The target is the chaperone protein DnaJ.

Target sequence: MSTTRYEEIRNAAEIIGLPEKATMETIKRSYRALMMKWHPDRCGEDQQRCREMAQKIIKAYQVILDYCNNYEYSFGKEAVERTRSPEERWFAQFGDDPLWGSGKRAGD

Starting minibinder sequence: LAGLSREERRAAIKRFSLMAMEENGPNIKREVVFDAMPDPDISEEEHKALILEVMAEVRRELQ

Modelled complex:
Amino acid sequence: MSTTRYEEIRNAAEIIGLPEKATMETIKRSYRALMMKWHPDRCGEDQQRCREMAQKIIKAYQVILDYCNNYEYSFGKEAVERTRSPEERWFAQFGDDPLWGSGKRAGD
Amino acid sequence: LAGLSREERRAAIKRFSLMAMEENGPNIKREVVFDAMPDPDISEEEHKALILEVMAEVRRELQ
């Protein structure tokens, strides 16, 4: 196909105004901010233009949601360790939580 | 949003849902509506339930 999935998703991200990397929270916040501006009930501009913008933003958001909802996260040890997030590192640390008292807290 | 009666809130959600589904079809994701229409005056659970109810109504009307 001449139009790639990458191009479709990139165009949607540009419409939403997303950086190259974004958390789901950032994606939702960006969408909400755009809708606060372009929502037909709140828009101070031409009603038809606001409606058209809102519909375009909705279409883009659905493309992004579909991408994120179908993303295959890896939970394998090597993949997790290679990509490390603060949360993943934090979890690995608390996996040896002293609360469990297996002697690792005392012997560590 | 803030300060609306239940009927006004419902009507606003319906207007938005109709607009969204007109161009993008009846199968839009619920997050499209929920994330666009924050409401500080009711619980998140009540808000989600209302949106789902209205979206189902709109989908039925569009069939």
């Amino acid at each position: 196909m001449s139009t790639t999935r990458y191009e479709e998703i990139r165009n949607a991200a540009e419409i939403i105004g997303l950086p190259e990397k974004a958390t789901m929270e950032t994606i939702k916040r960006s969408y909400r901010a755009l809708m606060m501006k372009w929502h037909p009930d709140r828009c101070g501009e031409d009603q038809q233009r606001c409606r058209e913008m809102a519909q375009k933003i909705i279409k883009a958001y659905q493309v992004i949601l579909d991408y994120c909802n179908n993303y295959e996260y890896s939970f394998g040890k090597e993949a997790v360790e290679r990509t490390r997030s603060p949360e993943e590192r934090w979890f690995a640390q608390f996996g040896d939580d002293p609360l469990w008292g297996s002697g690792k807290r005392a012997g560590d | 949003l803030a300060g609306l009666s239940r009927e006004e809130r419902r009507a606003a959600i319906k207007r938005f849902s109709l607009m969204a589904m007109e161009e993008n079809g009846p199968n839009i994701k619920r997050e499209v509506v929920f994330d666009a229409m924050p409401d500080p005056d009711i619980s998140e659970e009540e808000h989600k339930a209302l949106i789902l109810e209205v979206m189902a109504e709109v989908r039925r009307e569009l069939q």

All structures and binding outcomes described here come from computational prediction, not from measurement.

## Mutant 1: R15->Y and P38->W

Binder R15, in helix 1, forms a salt bridge with target D41, while binder P38, in a loop, rests against target R32. Making both aromatic is predicted to leave stability essentially unchanged, so the starting design remains the incumbent. Y15 meets target P40 and hydrogen-bonds to target R51, and W38 still touches target R32. The gains may offset the lost salt bridge and the reduced contacts of binder F16 and D35.

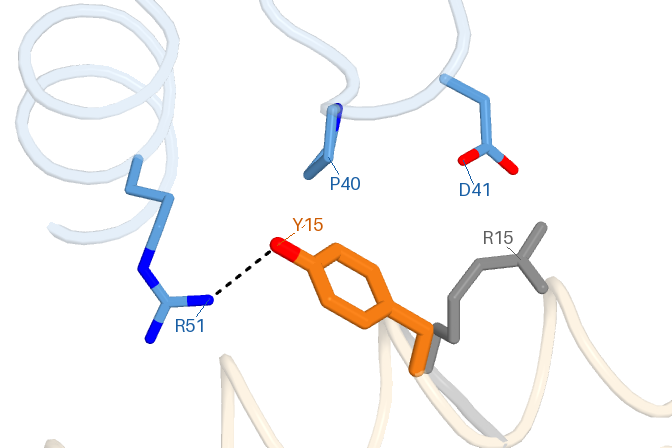
R15->Y with target P40, D41 and R51, showing the old side chain in gray, the new one in orange and target residues in blue. Here and below, any dashes link polar atoms that lie close in one sampled model; the description keeps to bonds found in a majority of the models.

## Mutant 2: V32->W and D35->I

In binder helix 2, V32 touches target I58 and Q62 and has a backbone hydrogen bond with Y31. Binder D35 contacts target K28 and Y31 and hydrogen-bonds with R32 and Y61. The edits are predicted to destabilize the complex severely, and no reliable binding arrangement emerges. Crowding by tryptophan or loss of aspartate's polar interactions could be responsible.

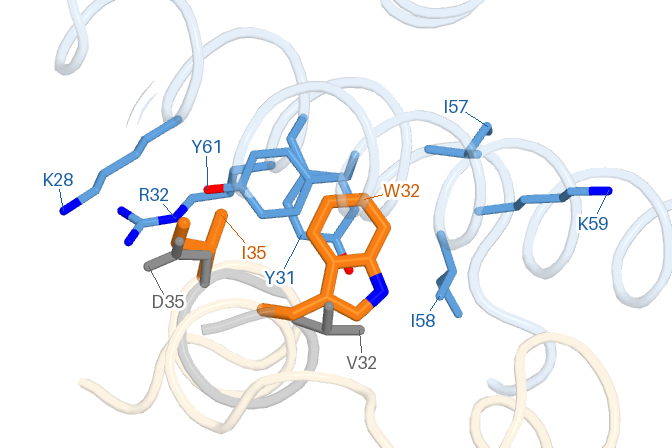
V32->W and D35->I, overlaid on the incumbent's pose, with target residues including Y31, R32, I58 and Y61.

## Mutant 3: R15->M

This edit replaces the binder arginine that pairs with target D41 with an uncharged side chain. The complex is predicted to be destabilized. M15 finds no lasting partner, binder F16 loses target H39, and binder K29 loses target D66. Methionine apparently offers nothing in exchange for the salt bridge.

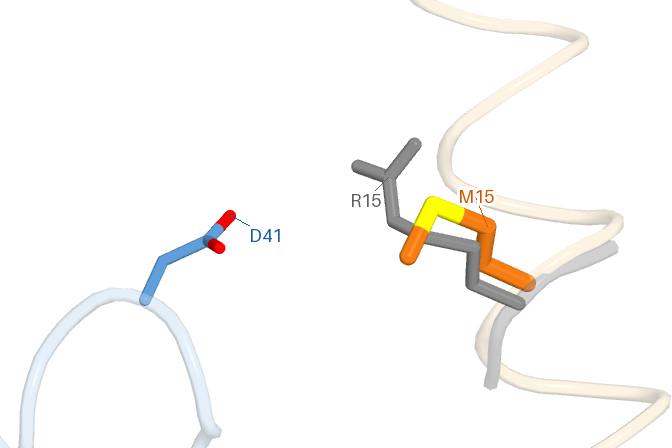
R15->M with target D41.

## Mutant 4: D35->E

Binder D35, which contacts target K28, Y31, R32 and Y61, grows by one methylene and keeps its charge. Predicted stability is about the same, and the edit is not retained. E35 stays against target K28 and Y31 and forms a salt bridge with R32. That may balance its loss of target Y61 and the separation of binder P38 from target R32.

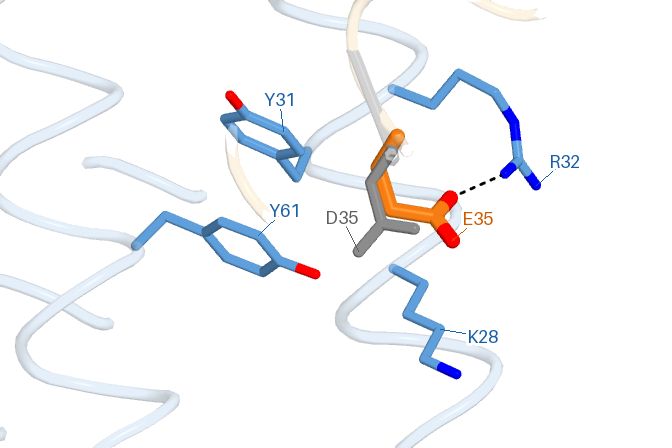
D35->E with target K28, Y31, R32 and Y61.

## Mutant 5: R15->N

A short, neutral amide takes the place of binder R15, the partner of target D41. This is predicted to destabilize the complex. N15 makes no consistent target contact, suggesting that polarity alone cannot replace arginine's reach and charge.

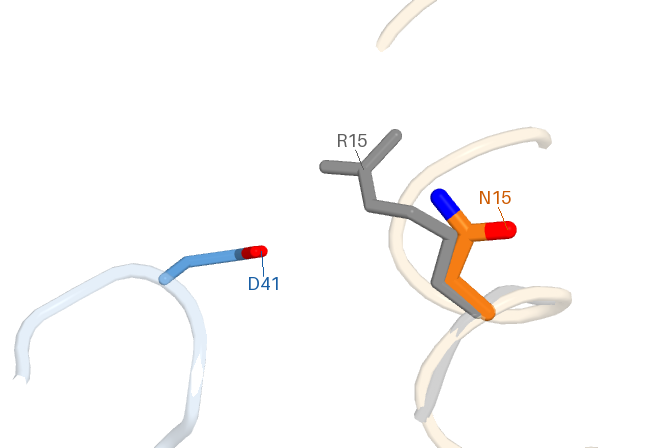
R15->N with target D41.

## Mutant 6: M19->W and E22->K

In binder helix 1, M19 lies among target P40, R51, A54, Q55 and I58, and binder E22 forms a salt bridge with target R51. Together the edits are predicted to destabilize the complex.

W19 retains only target P40, A54 and I58, K22 has no stable partner, and binder F16 and A20 lose target I58. New contacts from binder E23 to target Q55 and binder E31 to target L65 apparently do not compensate. Both the bulky ring and the charge reversal may contribute.

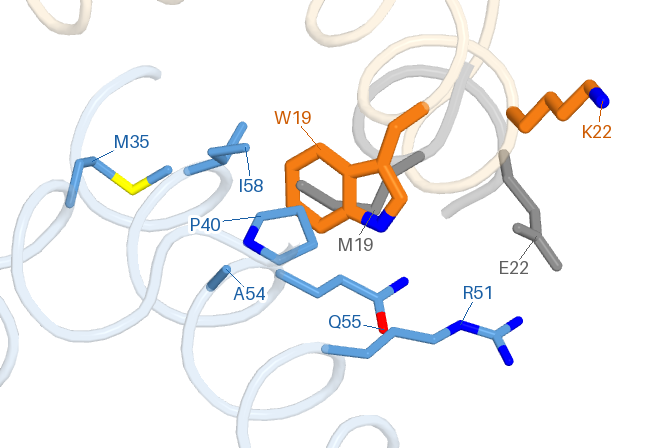
M19->W and E22->K with target M35, P40, R51, A54, Q55 and I58.

## Mutant 7: V54->I

Binder V54, in helix 3, has no sustained contact with the target. Enlarging it to isoleucine has no appreciable predicted effect, and the incumbent stands. I54 also stays off the interface, which probably explains the result.

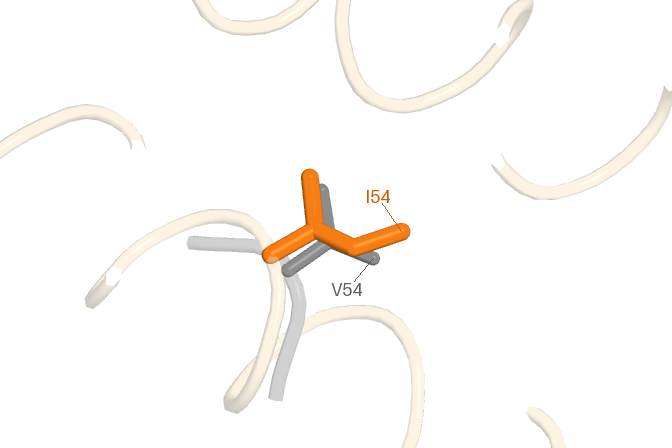
V54->I, with no target residue close enough to draw.

## Mutant 8: R30->W

Binder R30, in helix 2, does not consistently touch the target. Tryptophan here is predicted to stabilize the complex, and this mutant becomes the incumbent. W30 makes no lasting target contact either, so contacts do not explain the gain. An effect on the binder's own conformation is possible.

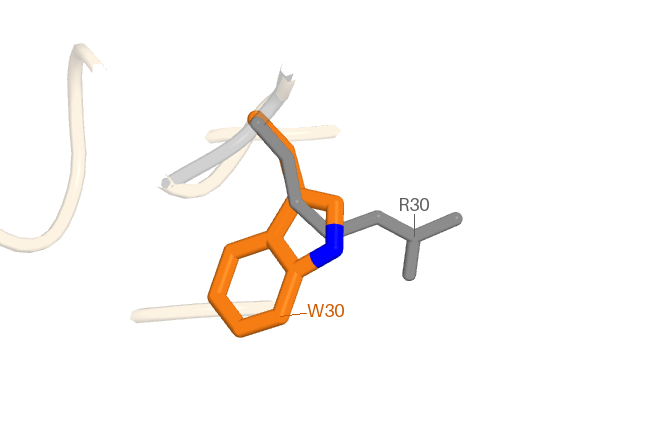
R30->W, with no target residue close enough to draw.

## Mutant 9: M19->D and I28->S

Binder M19 covers the target patch around P40, A54 and I58, while binder loop residue I28 leans on target Q62. Strong destabilization is predicted for the pair of edits. The binder can no longer be placed with confidence. Burying a charge at position 19 is probably costly, although the smaller, polar loop residue may also matter.

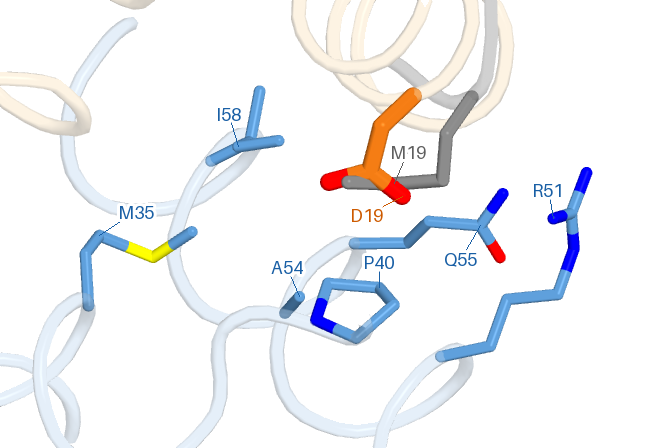
M19->D, overlaid on the incumbent's pose, with target M35, P40, R51, A54, Q55 and I58.

## Mutant 10: F16->D and I28->P

Binder F16, in helix 1, nestles against target M35, H39 and I58, and binder I28 touches target Q62. These edits are predicted to destabilize the complex greatly, leaving no dependable pose. Aspartate would put a charge against a largely nonpolar surface, and proline could distort the loop, but their effects cannot be separated.

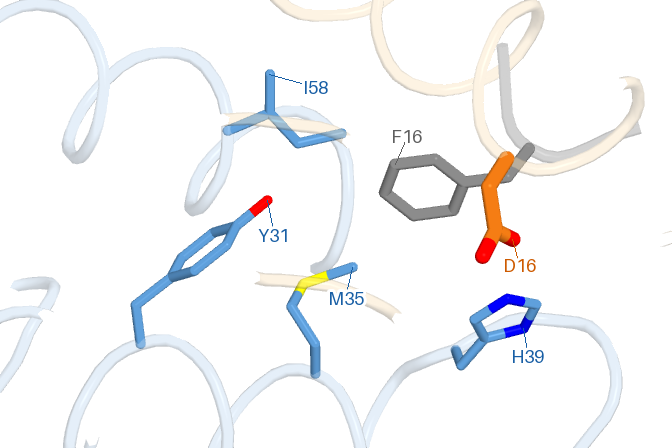
F16->D, overlaid on the incumbent's pose, with target Y31, M35, H39 and I58.

## Mutant 11: E31->D

Binder E31, in helix 2, only grazes target Y61 and L65. Shortening it is predicted to be roughly neutral, and the incumbent is kept. D31 brushes the same residues, consistent with a peripheral position where either acid serves.

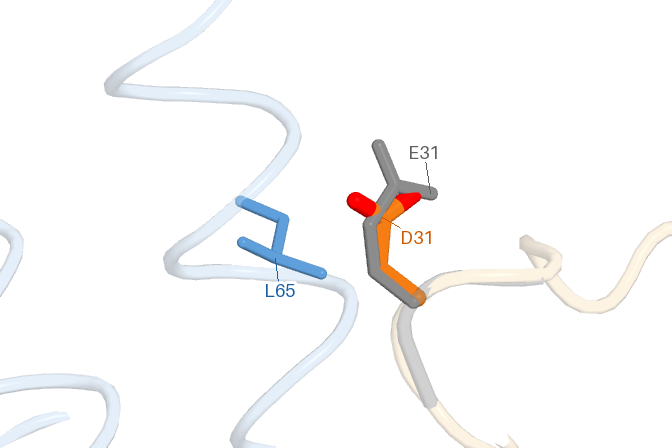
E31->D with target L65.

## Mutant 12: M19->W

Tryptophan again replaces binder M19, which contacts target P40, R51, A54, Q55 and I58, this time with binder E22 intact. On its own, the edit is predicted to destabilize the complex. W19 keeps these partners except R51, but binder F16 and A20 lose target I58, as in mutant 6. The large ring likely props helix 1 away from the surface its neighbors need.

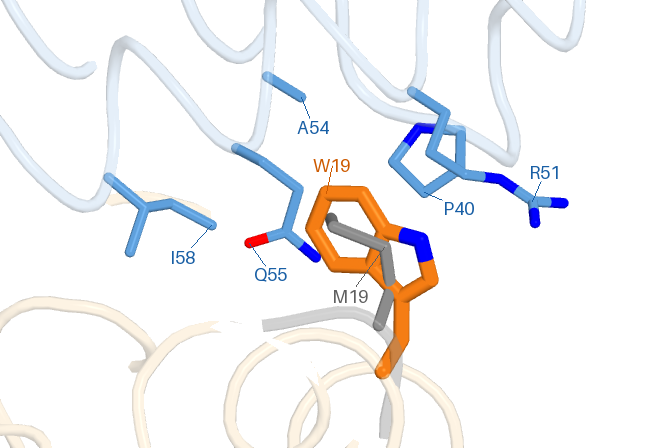
M19->W with target P40, R51, A54, Q55 and I58.

## Mutant 13: R15->M

Methionine again replaces the binder arginine paired with target D41, now in the incumbent carrying W30. Here the edit is predicted to destabilize the complex sharply, and no trustworthy pose results. Loss of the salt bridge is the likely cause, though contacts do not explain why the penalty exceeds that in mutant 3.

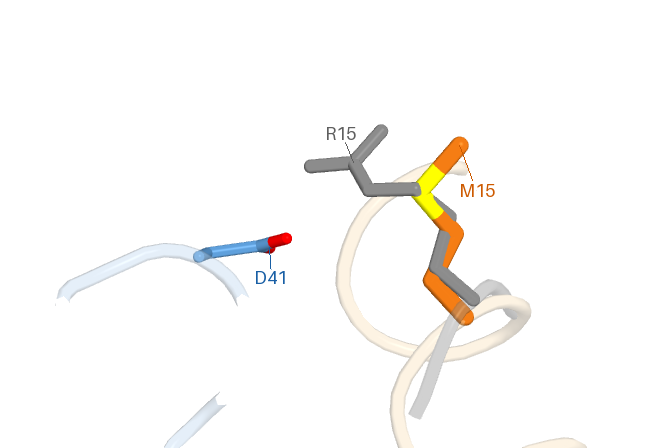
R15->M, overlaid on the incumbent's pose, with target D41.

## Mutant 14: I28->S and A36->L

Binder I28 contacts target Q62, and binder A36, in helix 2, sits against target Y31 and M35. The prediction is a large destabilization, with the binder's placement uncertain. Leucine may not fit where alanine does. However, every mutant that replaces I28 fares similarly and carries another edit, so neither position can be singled out.

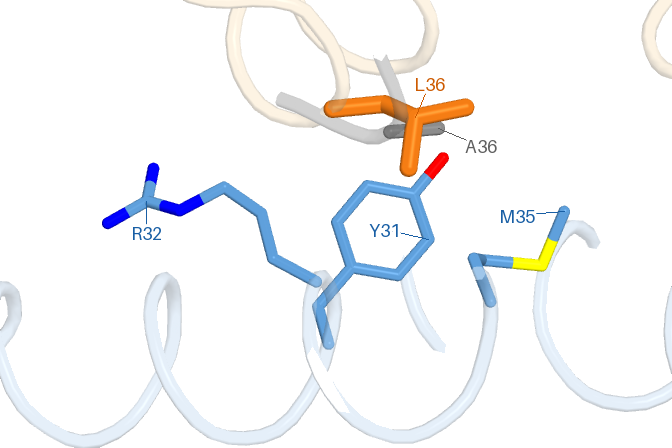
A36->L with target Y31, R32 and M35.

## Mutant 15: N24->M

Binder N24, in helix 1, lies against target K59. The longer, nonpolar methionine is predicted to destabilize the complex. M24 reaches target I58 and Q62 as well as K59, and binder K29 gains packing against Q62. Meanwhile, binder M19 loses target I58 and binder I28 loses target Q62. Methionine may be competing for surface that its neighbors already cover.

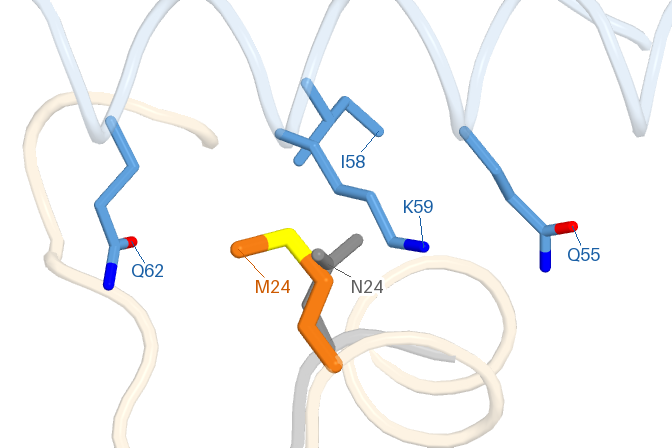
N24->M with target Q55, I58, K59 and Q62.

## Mutant 16: K29->Y

Binder loop residue K29 has a backbone hydrogen bond with target Q62 and touches target L65 and D66. The complex is predicted to be stabilized by tyrosine, which joins W30 in the incumbent.

Y29 preserves the backbone bond, lies along target Q62, L65, D66 and N69, and hydrogen-bonds to D66. Binder N24 gains a hydrogen bond to target Q55, and binder D35 settles against target R32. The broad ring and its hydroxyl probably suit this partly polar helical surface, and the gains appear to outweigh binder M19's lost packing with target A54, Q55 and I58.

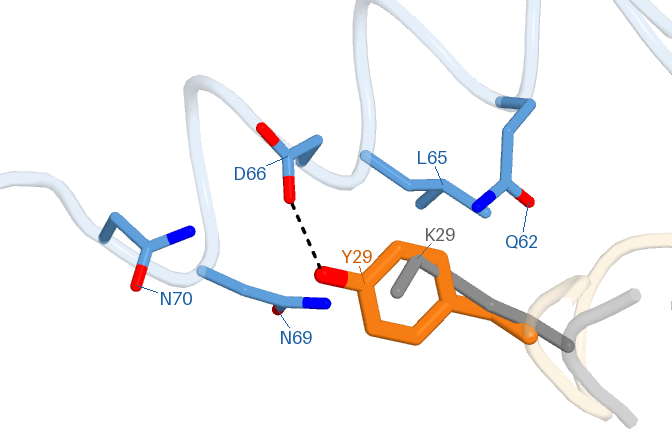
K29->Y with target Q62, L65, D66, N69 and N70.

## Mutant 17: A12->R and I51->V

Binder A12, in helix 1, has only a glancing contact with target D41, and binder I51, in helix 3, is off the interface. The pair of edits is predicted to stabilize the complex, and both enter the incumbent. R12 lies near the like-charged target R42, V51 remains off the interface, and binder N24 loses target K59. These contacts do not explain the gain, and neither edit can be credited alone.

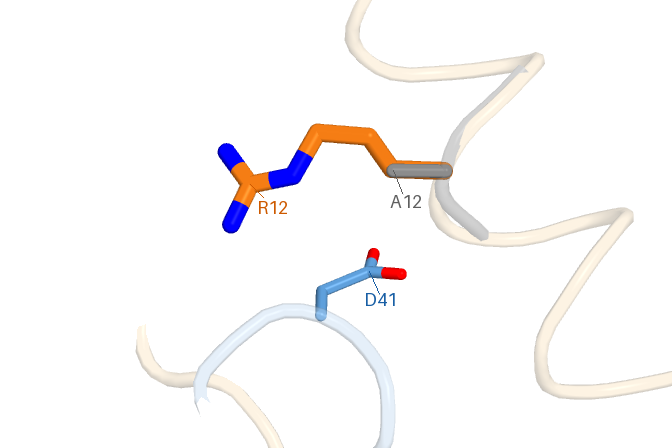
A12->R with target D41.

## The resulting design and the target's preferences

The best design carries A12->R, K29->Y, R30->W and I51->V. Its interface is confidently modelled, and its complex is predicted to be far more stable than the starting one.

Final sequence: LAGLSREERRARIKRFSLMAMEENGPNIYWEVVFDAMPDPDISEEEHKALVLEVMAEVRRELQ

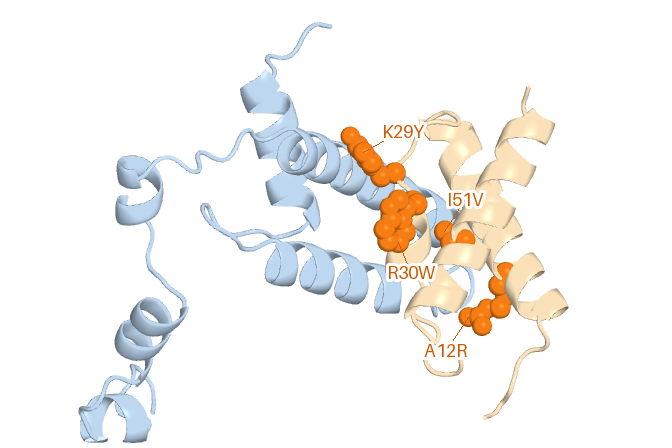
The whole final complex, with the target in pale blue, the binder in pale orange and side chains that differ from the start as orange spheres.

In binder helix 1, the predictions favor a residue at position 15 that reaches the target, such as arginine paired with target D41. Tyrosine appears tolerated there, at least alongside P38->W, whereas methionine and asparagine are disfavored. They also favor keeping nonpolar F16 and small A20 against target I58, flexible M19 against target P40, and polar N24 near target Q55. Tryptophan at binder position 19 and methionine at 24 are best avoided, since both appear to displace neighboring contacts.

In the binder's loop and helix 2, the predictions favor tyrosine at 29, spanning target Q62 to N69, and either acid at 35, beside target R32. Binder W30 and the R12 and V51 pair are also favored, for reasons the contacts leave open. Keeping binder I28, V32 and A36 is prudent, as is avoiding aspartate at 16 or 19 and isoleucine at 35, although that evidence comes only from paired edits.